Engineer: The target is a RidA/YER057c/UK114 family protein.

Target sequence: MNIQRMQTNDRLSGAVSFGELVFLSGQVPTNRSLDVAGQTIEVLAKIDSLLAEAGSDRNRLLSAQIWLKNIEQDFAAMNQEWINWLPQDCAPARATVEARLASGDVLVEIMVIAARAS

Starting binder: MTKEERKELKEIVKALQTISYLIARALIKKYSEDPENAEIVKELYDRNFEFMDIFVKILDILDDEDDNQ

Here is the predicted structure of the unmutated complex.
């Protein structure tokens, strides 16, 4: 039984694989001057990069947790970019909630679990 | 590359990312008003994400350079 860790520091791993499962840490934007749609697009690009490194892709999502700083204000814009990004018939189980995020300029954080392509 | 040079380069990349995103968003909004532009709108969405993917990769490399941290 193999646990593999990718992009690891003292506090977390960007991705952890266990058998056929891949767990990504919550991804946040680096460029926090973007609006929520832009921050969402950047976060989704980061997720693509980590999934690829772990031998997976956006066709293989199982679960997604989305946190928004301002859910009433930002849900529609985030959700539109999420929908644009998803392949047809590949939507994961998903929950979206409001939360105070690690920095005031972070508007969105997304954490996914996916299946490895093996 | 020094820590200061790497930080400055990250800010330049974020500025380019912001410009690219804002241009793509403005063009998508403009062309989406007419359904005859569906092909151009799709191309703009695809190019916008490709640029975002490129910027993310560059920023990730800048975080991974050997340097005292």
């Amino acid at each position: 039984m193999n646990i593999q860790r990718m992009q690891t520091n003292d506090r977390l791993s960007g991705a952890v694989s266990f058998g056929e499962l891949v767990f990504l840490s919550g991804q946040v934007p680096t460029n926090r001057s973007l609006d929520v749609a832009g921050q969402t697009i950047e976060v989704l690009a980061k997720i693509d990069s980590l999934l690829a490194e772990a031998g997976s892709d956006r066709n293989r999502l199982l679960s997604a947790q989305i946190w928004l700083k301002n859910i009433e204000q930002d849900f529609a814009a985030m959700n539109q970019e999420w929908i644009n990004w998803l392949p047809q018939d590949c939507a994961p189980a998903r929950a979206t909630v409001e939360a105070r995020l690690a920095s005031g300029d972070v508007l969105v954080e997304i954490m996914v679990i996916a299946a490895r392509a093996s | 590359m020094t820590k200061e040079e790497r930080k400055e380069l990250k800010e330049i990349v974020k500025a380019l990312q912001t410009i690219s995103y804002l241009i793509a968003r403005a063009l998508i909004k403009k062309y989406s008003e007419d359904p005859e532009n569906a092909e151009i709108v799709k191309e703009l969405y695809d190019r916008n994400f490709e640029f975002m993917d490129i910027f993310v990769k560059i920023l990730d490399i800048l975080d991974d350079e050997d340097d005292n941290q």

Analyst: However plausible they seem, the structures and binding effects here are computed, not measured.

Engineer: The first round puts Phe49Val in the binder's second helix. Is that variant going to bind the target worse?

Analyst: No, it is predicted to bind about equally. Phe49 rests against the target's Ile41, Leu44, Ala45 and Trp85, while valine finds no lasting contact. Binder Tyr45 gains a hydrogen bond to target Asn84, which may offset the loss. The starting design remains the running best.

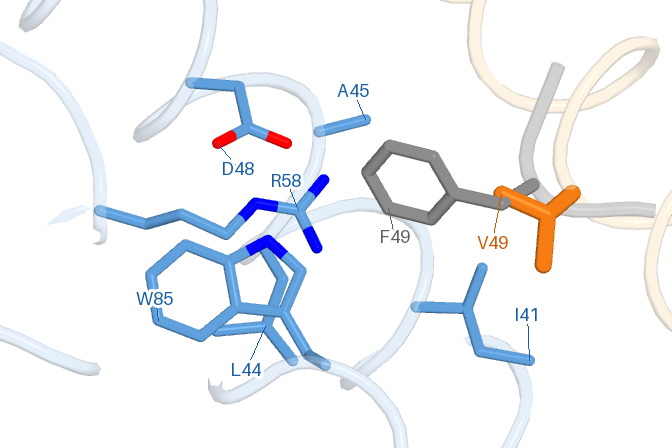
Phe49Val, with the old side chain in gray, the new one in orange, and target residues including Ile41, Leu44, Ala45 and Trp85 in blue. Each close-up shows one of several predicted models, with close polar atoms joined by dashes; some don't hold up in repeat predictions, and the text doesn't count them.

Engineer: Would Phe49Glu, at the same position, help or hurt the interaction?

Analyst: Neither, really, in the prediction. Glutamate gives up the ring's hydrophobic contacts and forms a salt bridge with target Arg58, but it also sits near the negative charge of target Asp48. Those effects may roughly cancel. Phe49 stays.

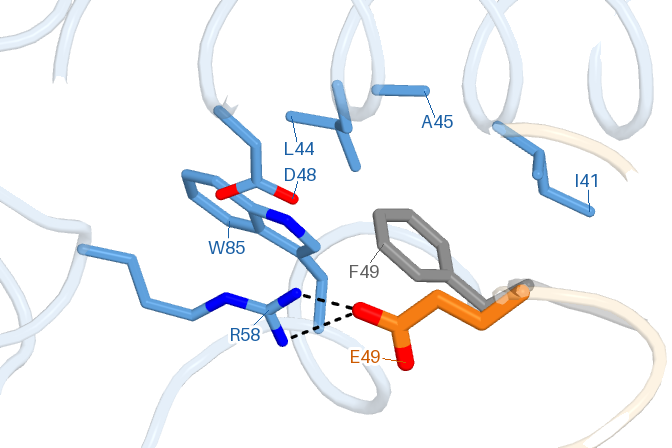
Phe49Glu, shown with target Ile41, Asp48, Arg58 and Trp85.

Engineer: Does the Met52Phe variant, also in the second helix, retain less affinity than the running best?

Analyst: No, it is predicted to hold more. Methionine lies against target Ile41 and Glu42. Phenylalanine keeps those contacts and reaches Leu34 and Gly38 as well. Glycine has no side chain, so it plausibly leaves room on the target helix for a broad ring. Binder Tyr45 also gains a hydrogen bond to target Asn84. Met52Phe is carried forward.

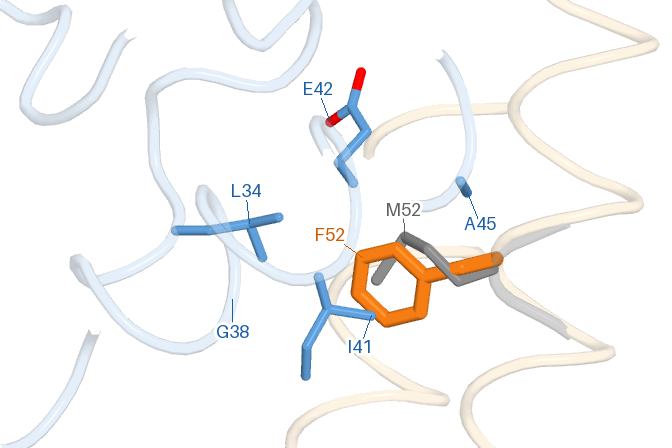
Met52Phe beside target Leu34, Gly38, Ile41 and Glu42.

Engineer: Does Lys14Arg, in the first helix, make this a weaker binder?

Analyst: Yes, far weaker, as modelled. Lysine lies along target Thr30 and Asn31, with a backbone hydrogen bond to Asn31. Arginine keeps the Asn31 interactions but loses Thr30. Binder Leu59 also leaves Thr30, and binder Gln17 loses its hydrogen bond to target Glu42. The charge is the same, so the likely trouble is fitting arginine's wider tip against this loop. Lys14 stays.

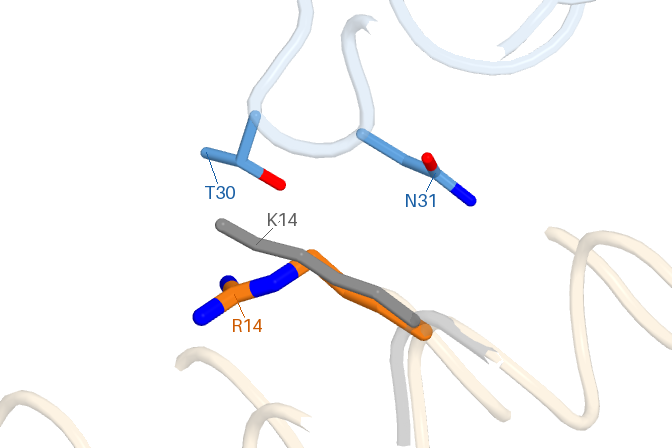
Lys14Arg next to target Thr30 and Asn31.

Engineer: Does Arg25Lys, farther along that helix, make it a better binder?

Analyst: No, predicted binding is about the same. Either side chain forms a salt bridge with target Asp35, which suggests that a positive charge is enough here. The running best keeps Arg25.

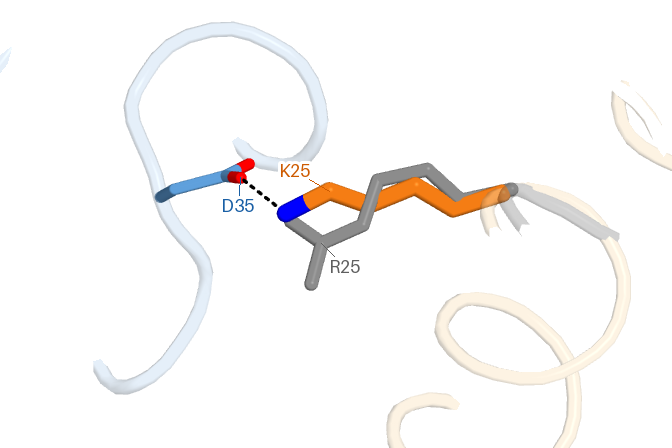
Arg25Lys with target Asp35.

Engineer: This round combines Gln17Trp in the first helix with Asn48Leu and Val56Lys in the second. Is that variant going to bind worse?

Analyst: Yes, it is expected to bind worse. Gln17 hydrogen-bonds to target Asn31 and Glu42, whereas tryptophan engages only Glu42. Binder position 48 just grazes target Ile41 either way. Val56 touches target Ala45 and Lys46, and lysine keeps only Lys46, a like-charged neighbour.

The binder also shifts. Its Tyr45 gains a hydrogen bond to target Glu81, and its Phe52 reaches target Ala45 and Lys46. However, its Lys14 loses target Thr30 and the backbone bond to Asn31, and its Phe49 leaves target Asp48. A looser hold on the Asn31 loop may be the cost, but no single mutation can be blamed. None is kept.

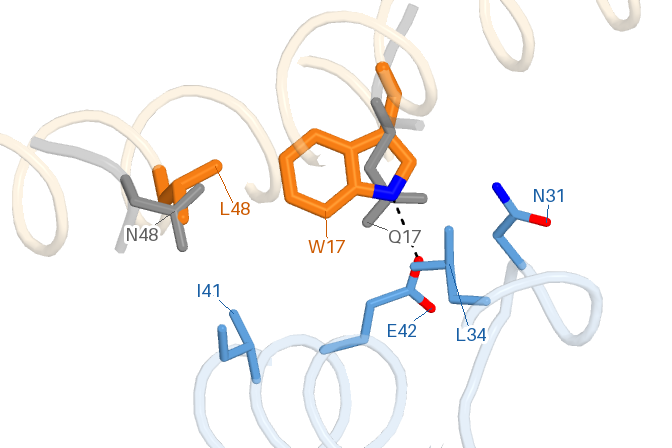
Gln17Trp and Asn48Leu with target Asn31, Leu34, Ile41 and Glu42.

Engineer: Would Tyr21Asn, in the first helix, help or hurt?

Analyst: It is predicted to hurt. Tyrosine covers target Leu34, Asp35, Gly38 and Ile41, and hydrogen-bonds to Asp35 and the Gly38 backbone. Asparagine only skims that patch, probably because it is too short. Binder Arg25 switches its salt bridge from target Asp35 to Glu81, and binder Gln17 loses its bond to target Glu42. Binder Asp53 is no longer close to the like-charged target Asp48, but that relief seems insufficient. Tyr21 stays.

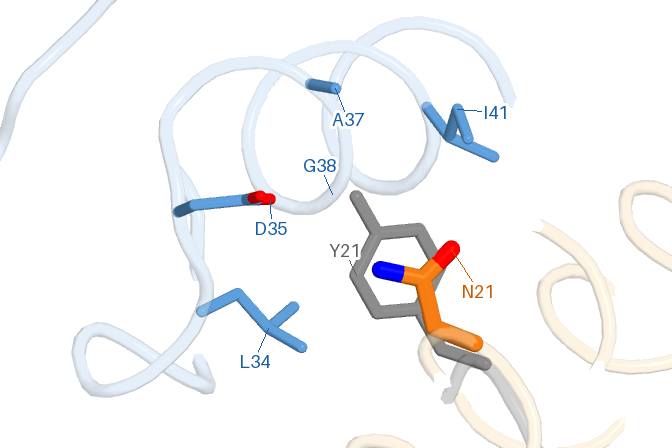
Tyr21Asn with target Leu34, Asp35, Gly38 and Ile41.

Engineer: Does the Leu59Tyr variant, in the second helix, retain less affinity than the running best?

Analyst: No, its computed affinity is higher. Both residues sit against target Thr30, and binder Tyr21 actually loses contact with target Ile41, so the contacts do not explain the gain. Leu59Tyr joins the running best.

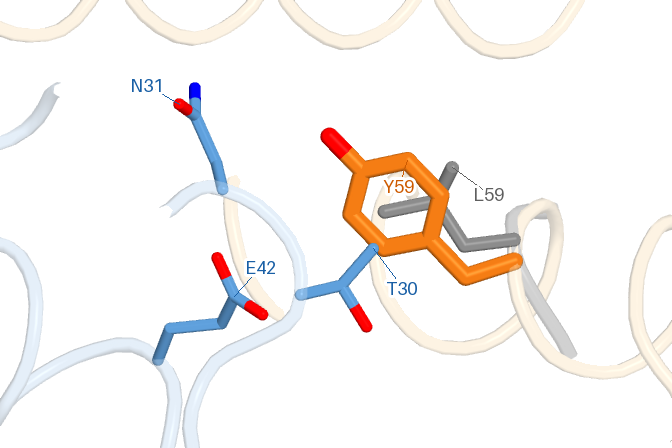
Leu59Tyr near target Thr30, Asn31 and Glu42.

Engineer: Do Tyr45Arg and Asp53Val in the second helix, together with Asp66Pro in the tail loop, make it a weaker binder?

Analyst: No, a stronger one, by prediction. Arginine leans on target Asn84 as tyrosine does, and position 53 only brushes target Ala45 either way. Proline lightly touches target Gln7 and Asn9, where aspartate has no stable partner. Such small contact changes leave the gain unexplained. Shedding negative charge or stiffening the tail could contribute, but the effects cannot be separated. All three mutations are carried forward.

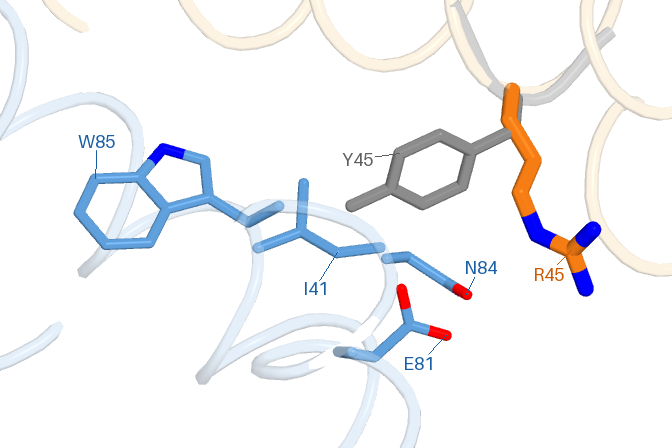
Tyr45Arg with target Ile41, Glu81, Asn84 and Trp85.

Engineer: Does Gln17Met in the first helix, with Phe49Arg and Phe52Leu in the second, make it a better binder?

Analyst: No, it is modelled as a far worse one. Methionine touches target Asn31 and Glu42 without glutamine's hydrogen bonds. Arginine keeps target Ile41 and forms a salt bridge with Glu81, but gives up Leu44, Ala45, Asp48 and Trp85. Leucine retains only Ile41 from the target patch under Phe52.

Elsewhere, binder Arg45 loses target Asn84, while binder Thr18 gains a hydrogen bond to target Ser33 and binder Val56 picks up target Glu42 and Ala45. Losing both rings and glutamine's bonds probably outweighs those gains, though each mutation's share is unknown. The running best is unchanged.

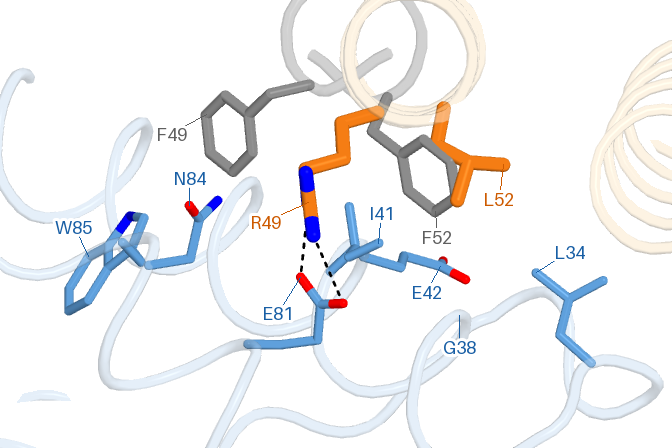
Phe49Arg and Phe52Leu with target Leu34, Gly38, Ile41, Glu42, Glu81 and Trp85.

Engineer: Back in the first helix, is the Tyr21Ile variant going to bind worse?

Analyst: Yes, worse, according to the prediction. Isoleucine makes only glancing contact with target Leu34, Gly38 and Ile41, and cannot replace tyrosine's hydrogen bonds to Asp35 and Gly38. Binder Thr18 also loses target Leu34, and binder Phe52 loses target Gly38. Hydrophobicity alone seems insufficient here, and Tyr21 stays.

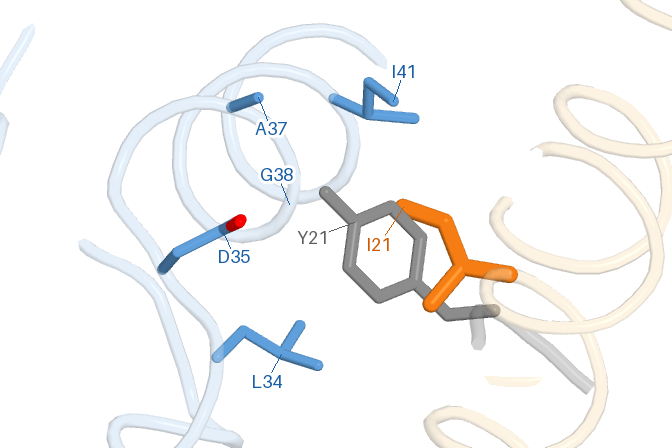
Tyr21Ile beside target Leu34, Asp35, Gly38 and Ile41.

Engineer: Would Lys14Leu, Gln17Lys and Arg25Gln, all in the first helix, help or hurt?

Analyst: Together they are predicted to hurt a great deal. Leucine still touches target Asn31 but loses Thr30 and the backbone hydrogen bond. Lysine at 17 also touches Asn31, trading glutamine's hydrogen bonds for a salt bridge with target Glu42. Glutamine at 25 loses the salt bridge to target Asp35 and finds no replacement. This fits the earlier sensitivity of binder Lys14 without isolating it. None is kept.

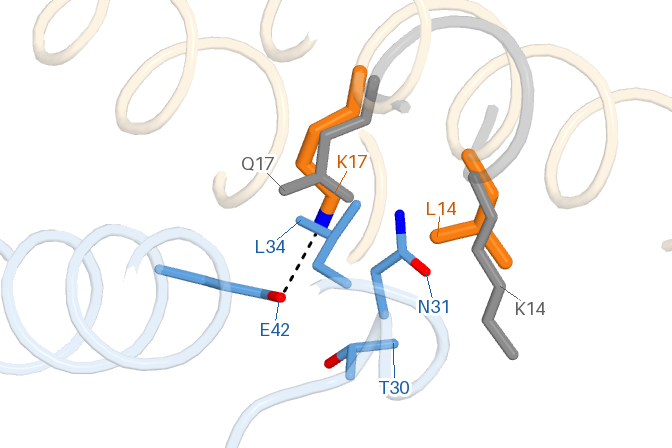
Gln17Lys and Lys14Leu with target Thr30, Asn31, Leu34 and Glu42.

Engineer: Does the Glu65Asp variant, in the tail, retain less affinity than the running best?

Analyst: No, it is expected to retain about the same. Glutamate scarcely reaches target Asn9, and the shorter aspartate has no consistent partner. Binder Asn68 slips off target Leu12 at no apparent cost. Glu65 stays.

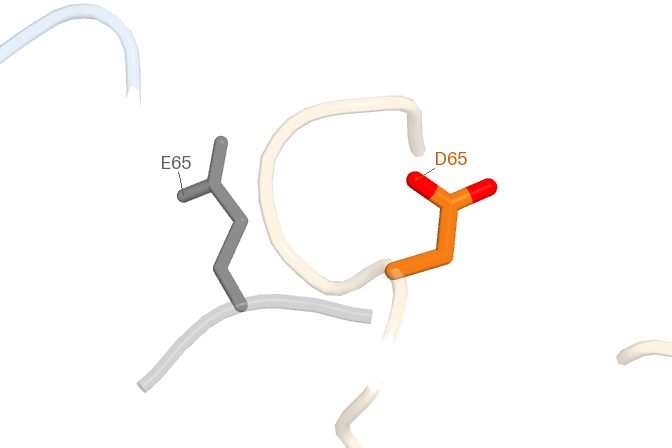
Glu65Asp, with the old binder overlaid on the new pose and no target residue near enough to draw.

Engineer: Does Asn68Gln, also in the tail, make it a weaker binder?

Analyst: No, computed binding is essentially unchanged. Asparagine contacts target Leu12 and hydrogen-bonds to Ser25, while glutamine merely brushes target Arg11 and Val28. This suggests that asparagine's contacts add little. The running best keeps Asn68.

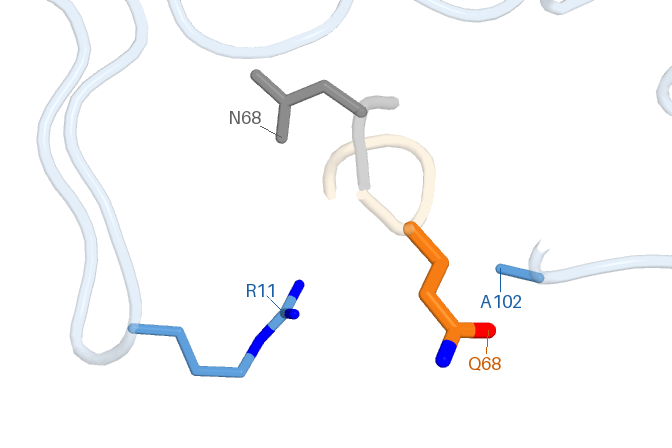
Asn68Gln near target Arg11 and Ala102, with the old binder overlaid on the new pose.

Engineer: Does Tyr21Arg, in the first helix, make it a better binder?

Analyst: No, a worse one, as predicted. Arginine still lies against target Leu34 and Gly38 and forms a salt bridge with Asp35. But tyrosine's hydrogen bond to the Gly38 backbone disappears, and binder Thr18 loses target Leu34. Taken with asparagine and isoleucine, this suggests that the site prefers a flat ring tipped with a hydroxyl. Tyr21 stays.

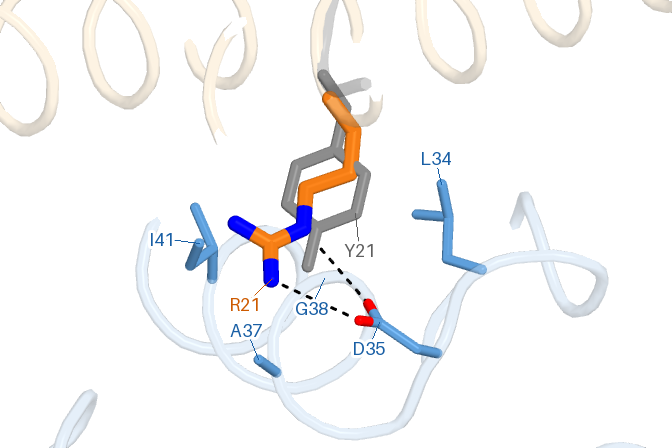
Tyr21Arg with target Leu34, Asp35 and Gly38.

Engineer: Is the Glu65Gly variant, in the tail, going to bind worse?

Analyst: No, it is modelled to bind about equally. Removing the side chain ends a faint contact with target Asn9, and binder Asn68 again leaves target Leu12. As with aspartate, position 65 appears peripheral. The mutation is not kept.

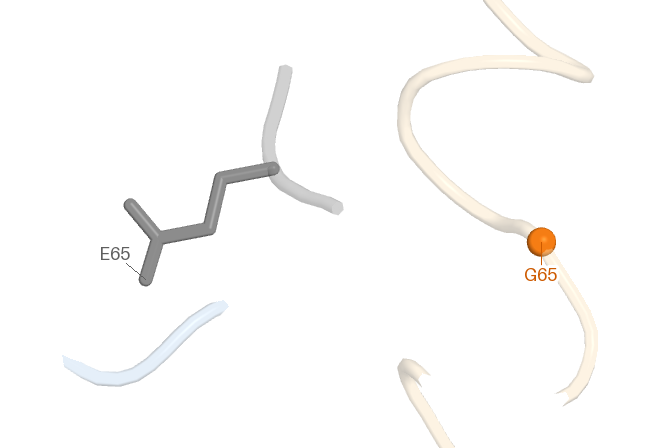
Glu65Gly, with the old binder superimposed on the new pose and no target residue close enough to show.

Engineer: Which design is best overall?

Analyst: The one carrying Tyr45Arg, Met52Phe, Asp53Val, Leu59Tyr and Asp66Pro. It is predicted to bind far better than the starting design, and its interface is modelled with confidence.

Final binder: MTKEERKELKEIVKALQTISYLIARALIKKYSEDPENAEIVKELRDRNFEFFVIFVKIYDILDDEPDNQ

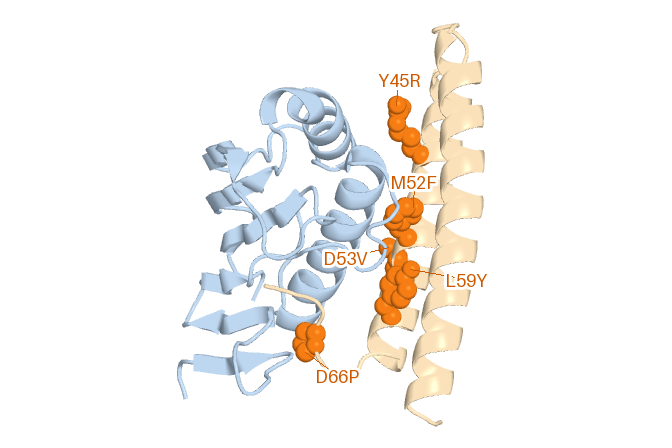
The whole final complex, with the target in pale blue, the binder in pale orange, and side chains that differ from the start as orange spheres.

Engineer: What does this target want from a binder?

Analyst: The predictions favor a close fit along the target's stretch from Thr30 to Glu42. On the binder's first helix, that means lysine at 14 against target Thr30 and Asn31, and tyrosine at 21 to combine packing with hydrogen bonds at target Asp35 and Gly38. Binder Gln17 and Thr18 add hydrogen bonds to target Asn31, though neither is tested alone. At 25, either arginine or lysine pairs with target Asp35.

On the second helix, they favor aromatic residues: phenylalanine at 52 over target Leu34, Gly38, Ile41 and Glu42, and tyrosine at 59 against target Thr30. Binder Arg45, Val53 and Pro66 are supported only as a group. Position 49 tolerates valine or glutamate in the starting design, and the tail mutations at 65 and 68 matter little. Binder Asp67 forms salt bridges with target Arg32 and Lys46, and binder Gln69 rests on target Val28, Ala102 and Glu109, but their contributions are untested.

The predictions argue against replacing binder Lys14, even with arginine, against trading Tyr21 for a side chain offering only part of its chemistry, and against removing the rings at 49 and 52 together with Gln17's hydrogen bonds.